Designing a minibinder for the NsrR repressor

One aspartate stands out at this site, a negative charge right beside a long stretch of hydrophobic side chains. It belongs to our target, the HTH-type transcriptional repressor NsrR from Anaerohalosphaera lusitana.

Here is the target: MTVSKTEMVILRELQVEIIRRNTDYALRAMIFLANEGRSVPARDIAELCGMPYQITAKLLQKLHKTGLVSSKMGPKGGFELSRGPEEIKVTEIVEVIQGPITVNKCTAGSEGCVRSGSCGLCRKLRELQRDVDGFLDGVSLLDFTIERAERAAK

And here is our starting binder, 66 residues long: SKKIYIRFMFYYTFRAKLLSFIVKKLLELVGDDDELQEKINNFYEKQKKKFKKEMKKFKKFAEKKN

In silico complex, binder last:
Amino acid sequence: MTVSKTEMVILRELQVEIIRRNTDYALRAMIFLANEGRSVPARDIAELCGMPYQITAKLLQKLHKTGLVSSKMGPKGGFELSRGPEEIKVTEIVEVIQGPITVNKCTAGSEGCVRSGSCGLCRKLRELQRDVDGFLDGVSLLDFTIERAERAAK
Amino acid sequence: SKKIYIRFMFYYTFRAKLLSFIVKKLLELVGDDDELQEKINNFYEKQKKKFKKEMKKFKKFAEKKN
Repeated sequence: MTVSKTEMVILRELQVEIIRRNTDYALRAMIFLANEGRSVPARDIAELCGMPYQITAKLLQKLHKTGLVSSKMGPKGGFELSRGPEEIKVTEIVEVIQGPITVNKCTAGSEGCVRSGSCGLCRKLRELQRDVDGFLDGVSLLDFTIERAERAAK
Repeated sequence: SKKIYIRFMFYYTFRAKLLSFIVKKLLELVGDDDELQEKINNFYEKQKKKFKKEMKKFKKFAEKKN
């Protein structure tokens, strides 16, 4: 089934920015914490991940607010994962920072066009989104730990 | 220190695989439309260039930390 000319115009307006800069920084911080297994101060996270401190601190506060990291006060204080790395999906982190990864952010035009009937584009975009969601569904922070990397190398 | 490089390399590999998967699915969606295929391929090349630049920058950072 080929897409219509109108649907082709919508596809030409496709803006795919899969992982934005701040999301990349948040993922780096979370991967770092997954490998440390301890509380780490925001300045150390920023330094060891090669990220600006102010952005790192803001991102850690967002992650804390949503329950992905815990903060600890005092001389051994800092941030740590709130759950084990195997329990935190990559999509949870992405959604906190930039929203869900979507292959076509439906604008009012895209939604209106697809909703006007049995539009082939609507079905194809939903299938595409399901395929992307399936690709992401099995990915947790554990996949980026040294433990997982060493097992894969064997 | 080398283990730090390997950890983030797997993360960047994941990002590359995700991008490649999405591009493959987009190309399947548009079929034989040459103009849309070219747009999608140009998007892919731009994203690959960004990834290579990010990886090069991170590799230099990680080498200085060793």

The aspartate is target D24. The binder's first helix runs past it and supplies most of the interface, while the second touches the edges. Each candidate makes substitutions in the current lead, our best binder so far. All structures and effects on binding are computed, and none has been tested experimentally.

Candidate 1. R15I+K25D+F61Y presumably makes the binder far inferior to the current lead. Binder R15 and K25 form salt bridges with target D24 and D131, and F61 rests on target L48, C49 and G50. No reliable pose emerges, but removing one positive charge and reversing another plausibly costs both bridges.

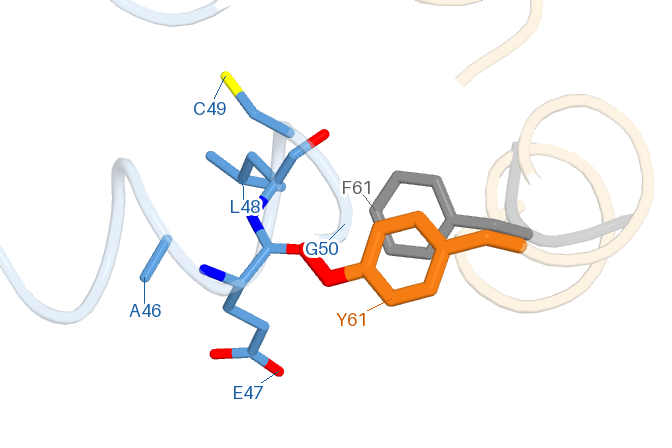
F61Y beside target L48, C49 and G50, with the old side chain gray, the new one orange and target residues blue. Dashes in these pictures mark polar contacts in a single prediction; the text follows the consensus of the predictions, so the two can differ.

Candidate 2. Introducing Y11L+K25Y+L26E is predicted to lower binding sharply. Binder Y11 hydrogen-bonds to target D24 and lies against target L27, I31 and F144; leucine keeps only L27 and I31. Tyrosine at 25 reduces the salt bridge to a hydrogen bond, and glutamate at 26 loses target L128. Any of these could contribute.

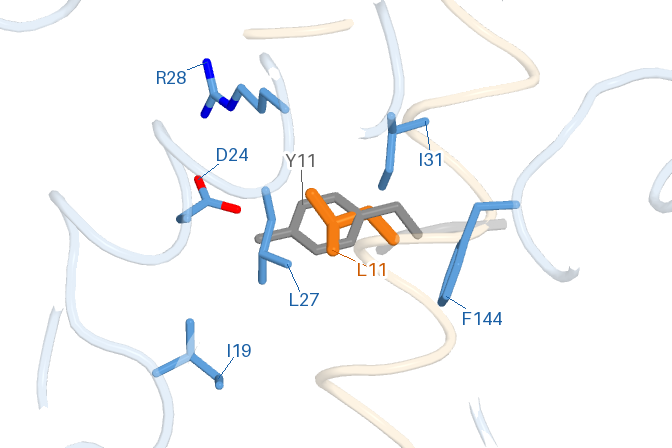
Y11L among target D24, L27, I31 and F144.

Candidate 3. The F21V+E35K+F61H variant seems, in the model, to bind less strongly than the current lead. Binder F21 covers target D131, V132 and F135, and the shorter valine reaches none of them, a likely cost. Histidine at 61 trades some packing for hydrogen bonds to the backbone of target E47 and G50. Binder position 35 has no lasting contact either way.

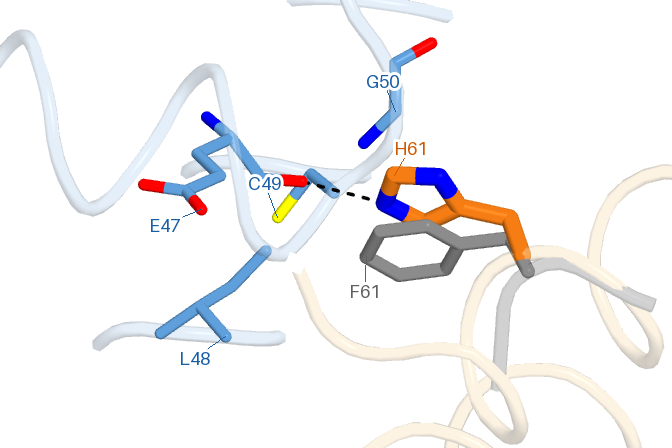
F61H beside target E47, L48, C49 and G50.

Candidate 4. With K3E+F14M+F21D, the predicted hold on the target is much looser, and no dependable pose appears. Binder K3 only grazes the target, but F14 sits among target V90, F135, L136, V139 and F144. Flexible methionine may fill that pocket poorly, while aspartate at 21 would bring a negative charge toward target D131.

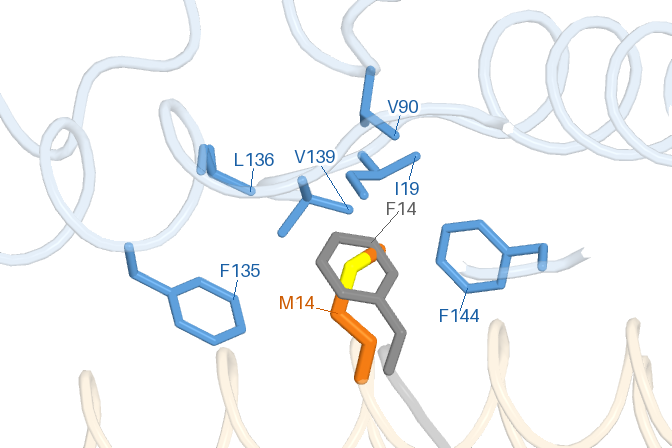
F14M among target V90, F135, L136, V139 and F144.

Candidate 5. With L19Y+E35I+L36E, the modelled interaction suffers. Tyrosine at 19 keeps leucine's contact with target I18, and binder position 35 stays clear of the target. Glutamate at 36 largely gives up target L11, and binder R15 loses target I19. Reduced hydrophobic contact is a possible explanation.

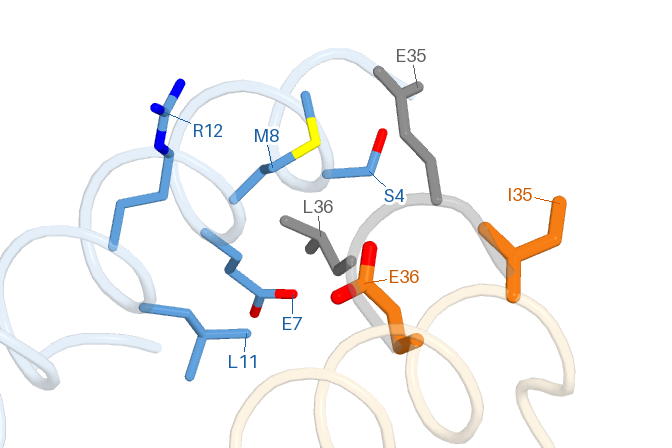
L36E and E35I near target E7, M8, L11 and R12.

Candidate 6. The thing to know about L26Y+Q47N+E54D is that it weakens the predicted interaction. Binder position 26 exchanges target L14 for I10 and L125, and position 47 remains out of contact. Binder position 54, formerly near the like charge of target D24, now pairs with target R12. But the whole pose shifts, perhaps to accommodate tyrosine, and binder K25 loses its salt bridge.

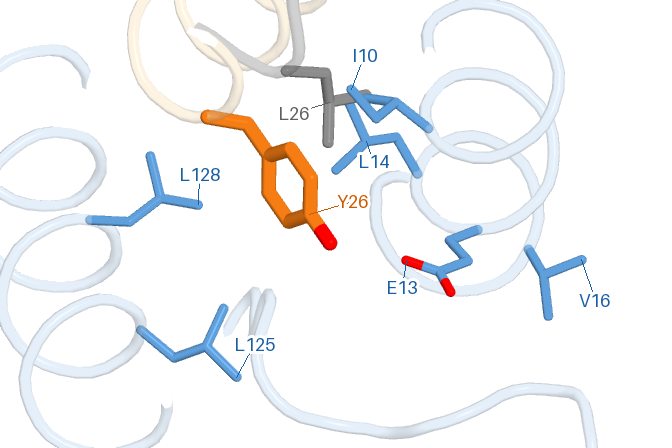
L26Y near target I10, L14, L125 and L128.

Candidate 7. L18G+L19A+L26V presumably leaves the binder far inferior to the current lead. Between them, these three leucines cover target L14, I18, L128, F135 and L136. The model finds no convincing pose, probably because all three side chains shrink and glycine also tends to destabilize a helix.

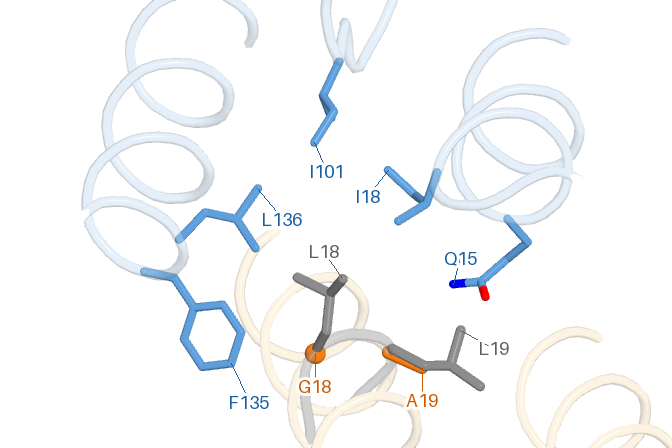
L18G and L19A near target I18, F135 and L136.

Candidate 8. Introducing F43W+F61H+K65L is expected to raise binding. The larger ring at 43 moves from target V16 to L14 and I18, and hydrogen-bonds to the backbone of L14. Binder H61 again bonds to the backbone of target E47 and G50, this time with F21 intact. Leucine at 65 trades a salt bridge with target E47 for contact with target L48. We cannot divide the credit, and all three enter the new lead.

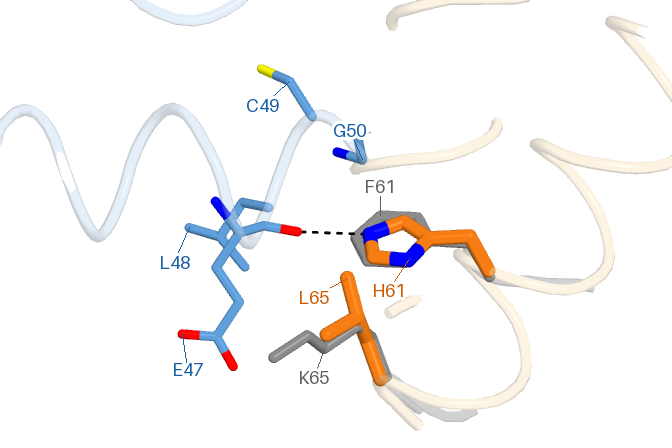
F61H and K65L beside target E47, L48 and G50.

Candidate 9. It seems from the prediction that L19V+F21V+M55L binds less strongly than the current lead. Binder positions 19 and 55 have no persistent contact before or after. Valine at 21 again abandons target D131, V132 and F135, making the missing ring our main suspect.

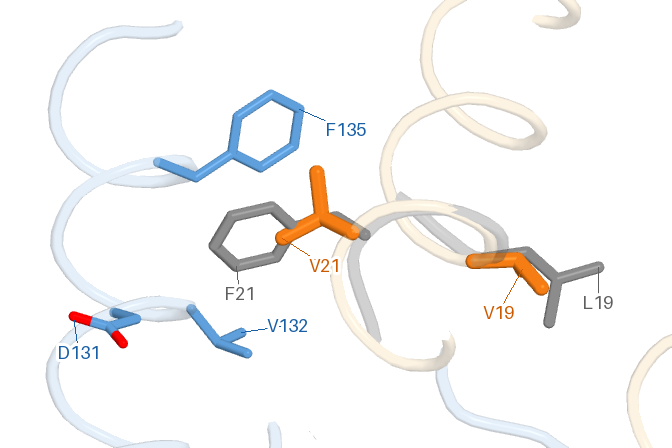
F21V and L19V, shown with target D131, V132 and F135.

Candidate 10. Judged against the current lead, the I22V+I40Y+L65F variant's computed hold is neither firmer nor looser. Valine at 22 still meets target I18. Tyrosine at 40 adds a hydrogen bond to the backbone of target L11, and phenylalanine at 65 touches target E47 as well as L48. However, binder W43 loses its packing against target L14, so gains and losses may cancel. We keep the lead.

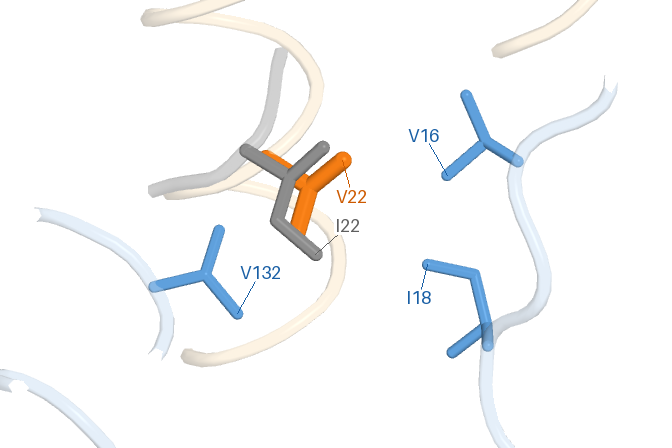
I22V near target V16, I18 and V132.

Candidate 11. With F8Y+L18G+L36K, the predicted interaction suffers. Tyrosine at 8 gains a hydrogen bond to the backbone of target R28 but loses target C49, and lysine at 36 forms a salt bridge with target E7. Glycine at 18 leaves target F135 and L136 behind, which may outweigh both new bonds.

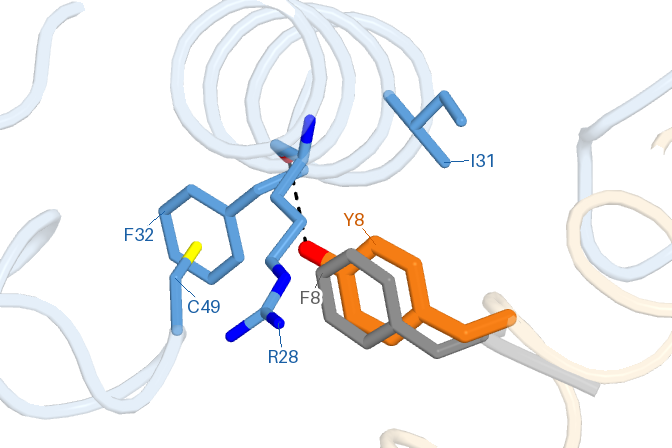
F8Y beside target R28, I31, F32 and C49.

Candidate 12. The thing about R15W+L18Y+I22V is that it weakens the modelled interaction. Tryptophan at 15 spreads over target I18, I19, L27, I101 and L136, but gives up arginine's salt bridge to target D24. Tyrosine at 18 also touches more, while valine at 22 loses target I18 and binder F14 loses target V90. Extra bulk may crowd the helix, or fail to make up for the lost charge pair.

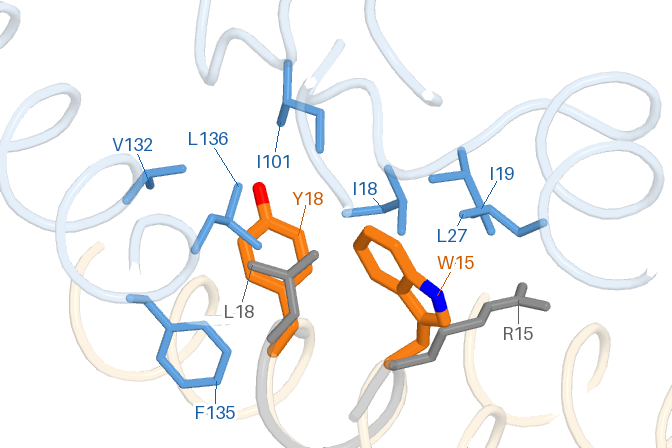
L18Y and R15W among target I18, I19, L27, V132, F135 and L136.

Candidate 13. In terms of binding, Y11F+K25Y+H61S presumably makes the binder far inferior to the current lead. It removes the hydroxyl that can bond to target D24, the charge that pairs with target D131, and the ring that reaches the backbone of target E47 and G50. With no trustworthy pose, we cannot separate these effects.

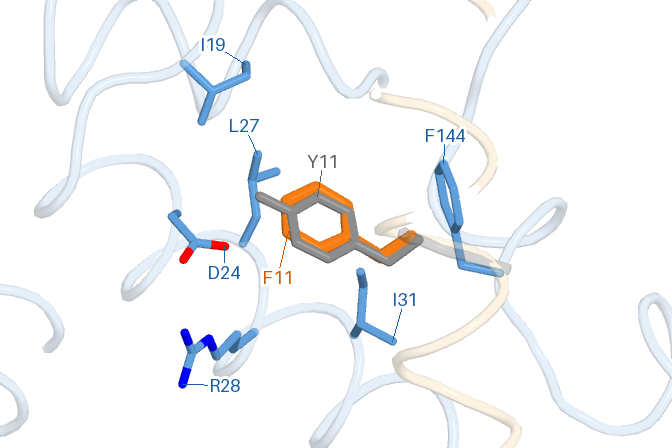
Y11F near target D24, L27, I31 and F144.

Candidate 14. Introducing L18N+K25V+L36K is predicted to lower binding greatly. Polar asparagine at 18 keeps target F135 but loses L136, and lysine at 36 only brushes target E7. Valine at 25 retains target L128 without the bridge to target D131. Every candidate replacing binder K25 has fared far worse, suggesting that its charge matters, although it never changes alone.

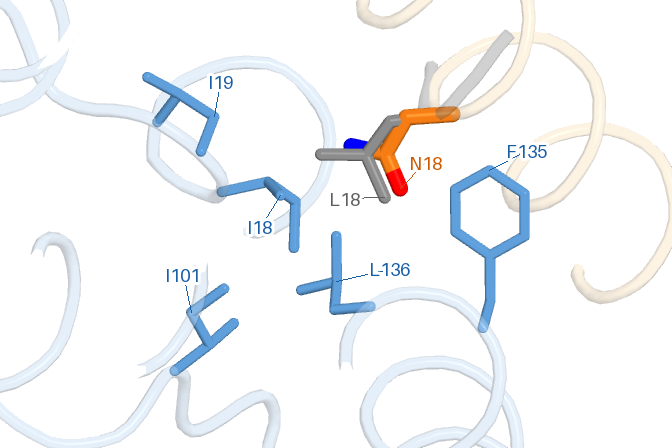
L18N near target I18, F135 and L136.

Candidate 15. The K3R+R7T+F10L variant seems, by prediction, to bind more strongly than the current lead. Where lysine had no stable contact, arginine at 3 hydrogen-bonds to the backbone of target N35 and lies against target I146. Threonine at 7 keeps target N35 and I146 but drops a salt bridge with target E36, and leucine at 10 keeps target F144 and A149. The new reach of R3 may explain the gain, though nothing isolates it. All three carry forward.

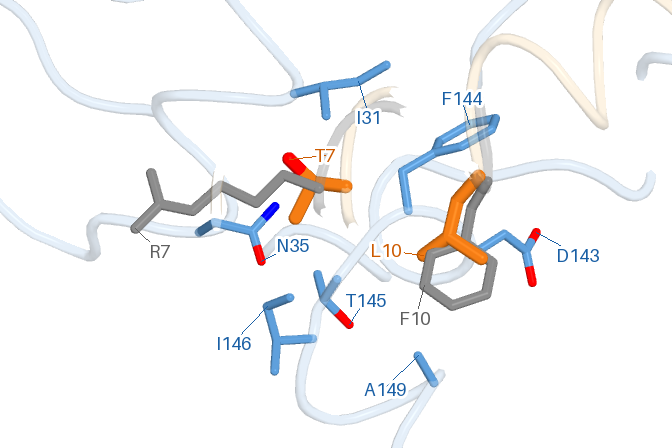
R7T and F10L near target N35, F144, I146 and A149.

Candidate 16. With I22M+L29E+E54F, the predicted hold is looser than the current lead's. Methionine at 22 preserves contact with target I18, V103 and V132, and phenylalanine at 54 removes a like charge near target D24 without making steady contact. Glutamate at 29 loses target L125 and sits near target E127 and D131, where repulsion is a plausible cost.

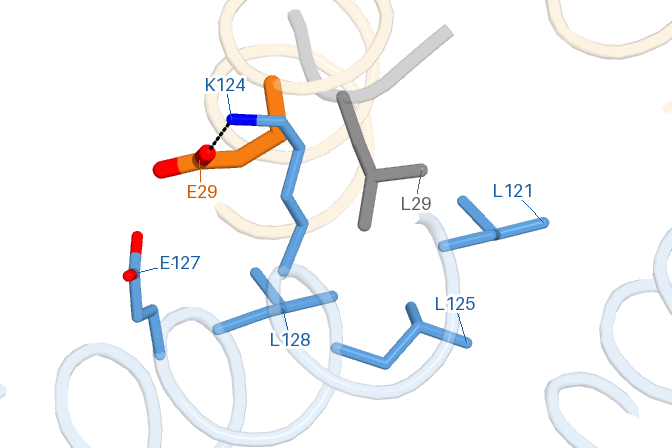
L29E near target K124, L125, E127 and L128.

Our best design is therefore candidate 15, carrying K3R+R7T+F10L+F43W+F61H+K65L. It is predicted to bind far better than the start, with a confidently modelled interface.

Here is its sequence: SKRIYITFMLYYTFRAKLLSFIVKKLLELVGDDDELQEKINNWYEKQKKKFKKEMKKFKKHAEKLN

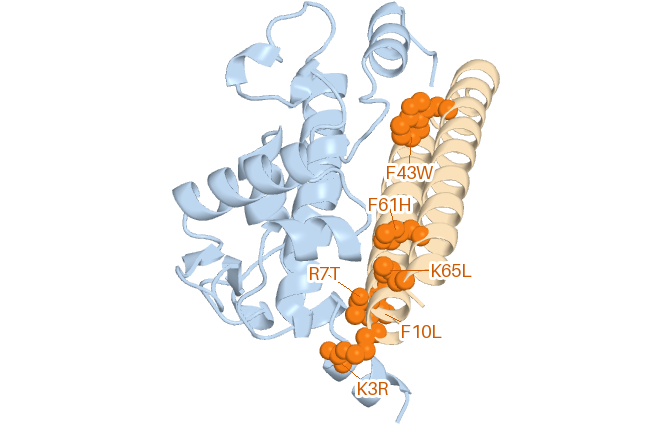
The final complex, with the target pale blue, the binder pale orange and side chains that differ from the start as orange spheres.

So what does this target want? The predictions favor a hydrophobic face along the binder's first helix: aromatic F8, F14 and F21, leucines at 18, 26 and 29, and a medium-sized nonpolar residue at 22. They also favor polar partners for the target's aspartates, with binder Y11 and R15 facing D24, and binder K25 facing D131.

At the edges, the favored substitutions come as sets: binder R3, T7 and L10 toward target N35, F144 and I146, and binder W43, H61 and L65, with the tryptophan against target L14 and I18 and the other two along target E47 to G50. The predictions argue against shrinking binder positions 18 and 21, placing acidic residues near target D131, or giving up either aspartate's salt bridge for extra packing.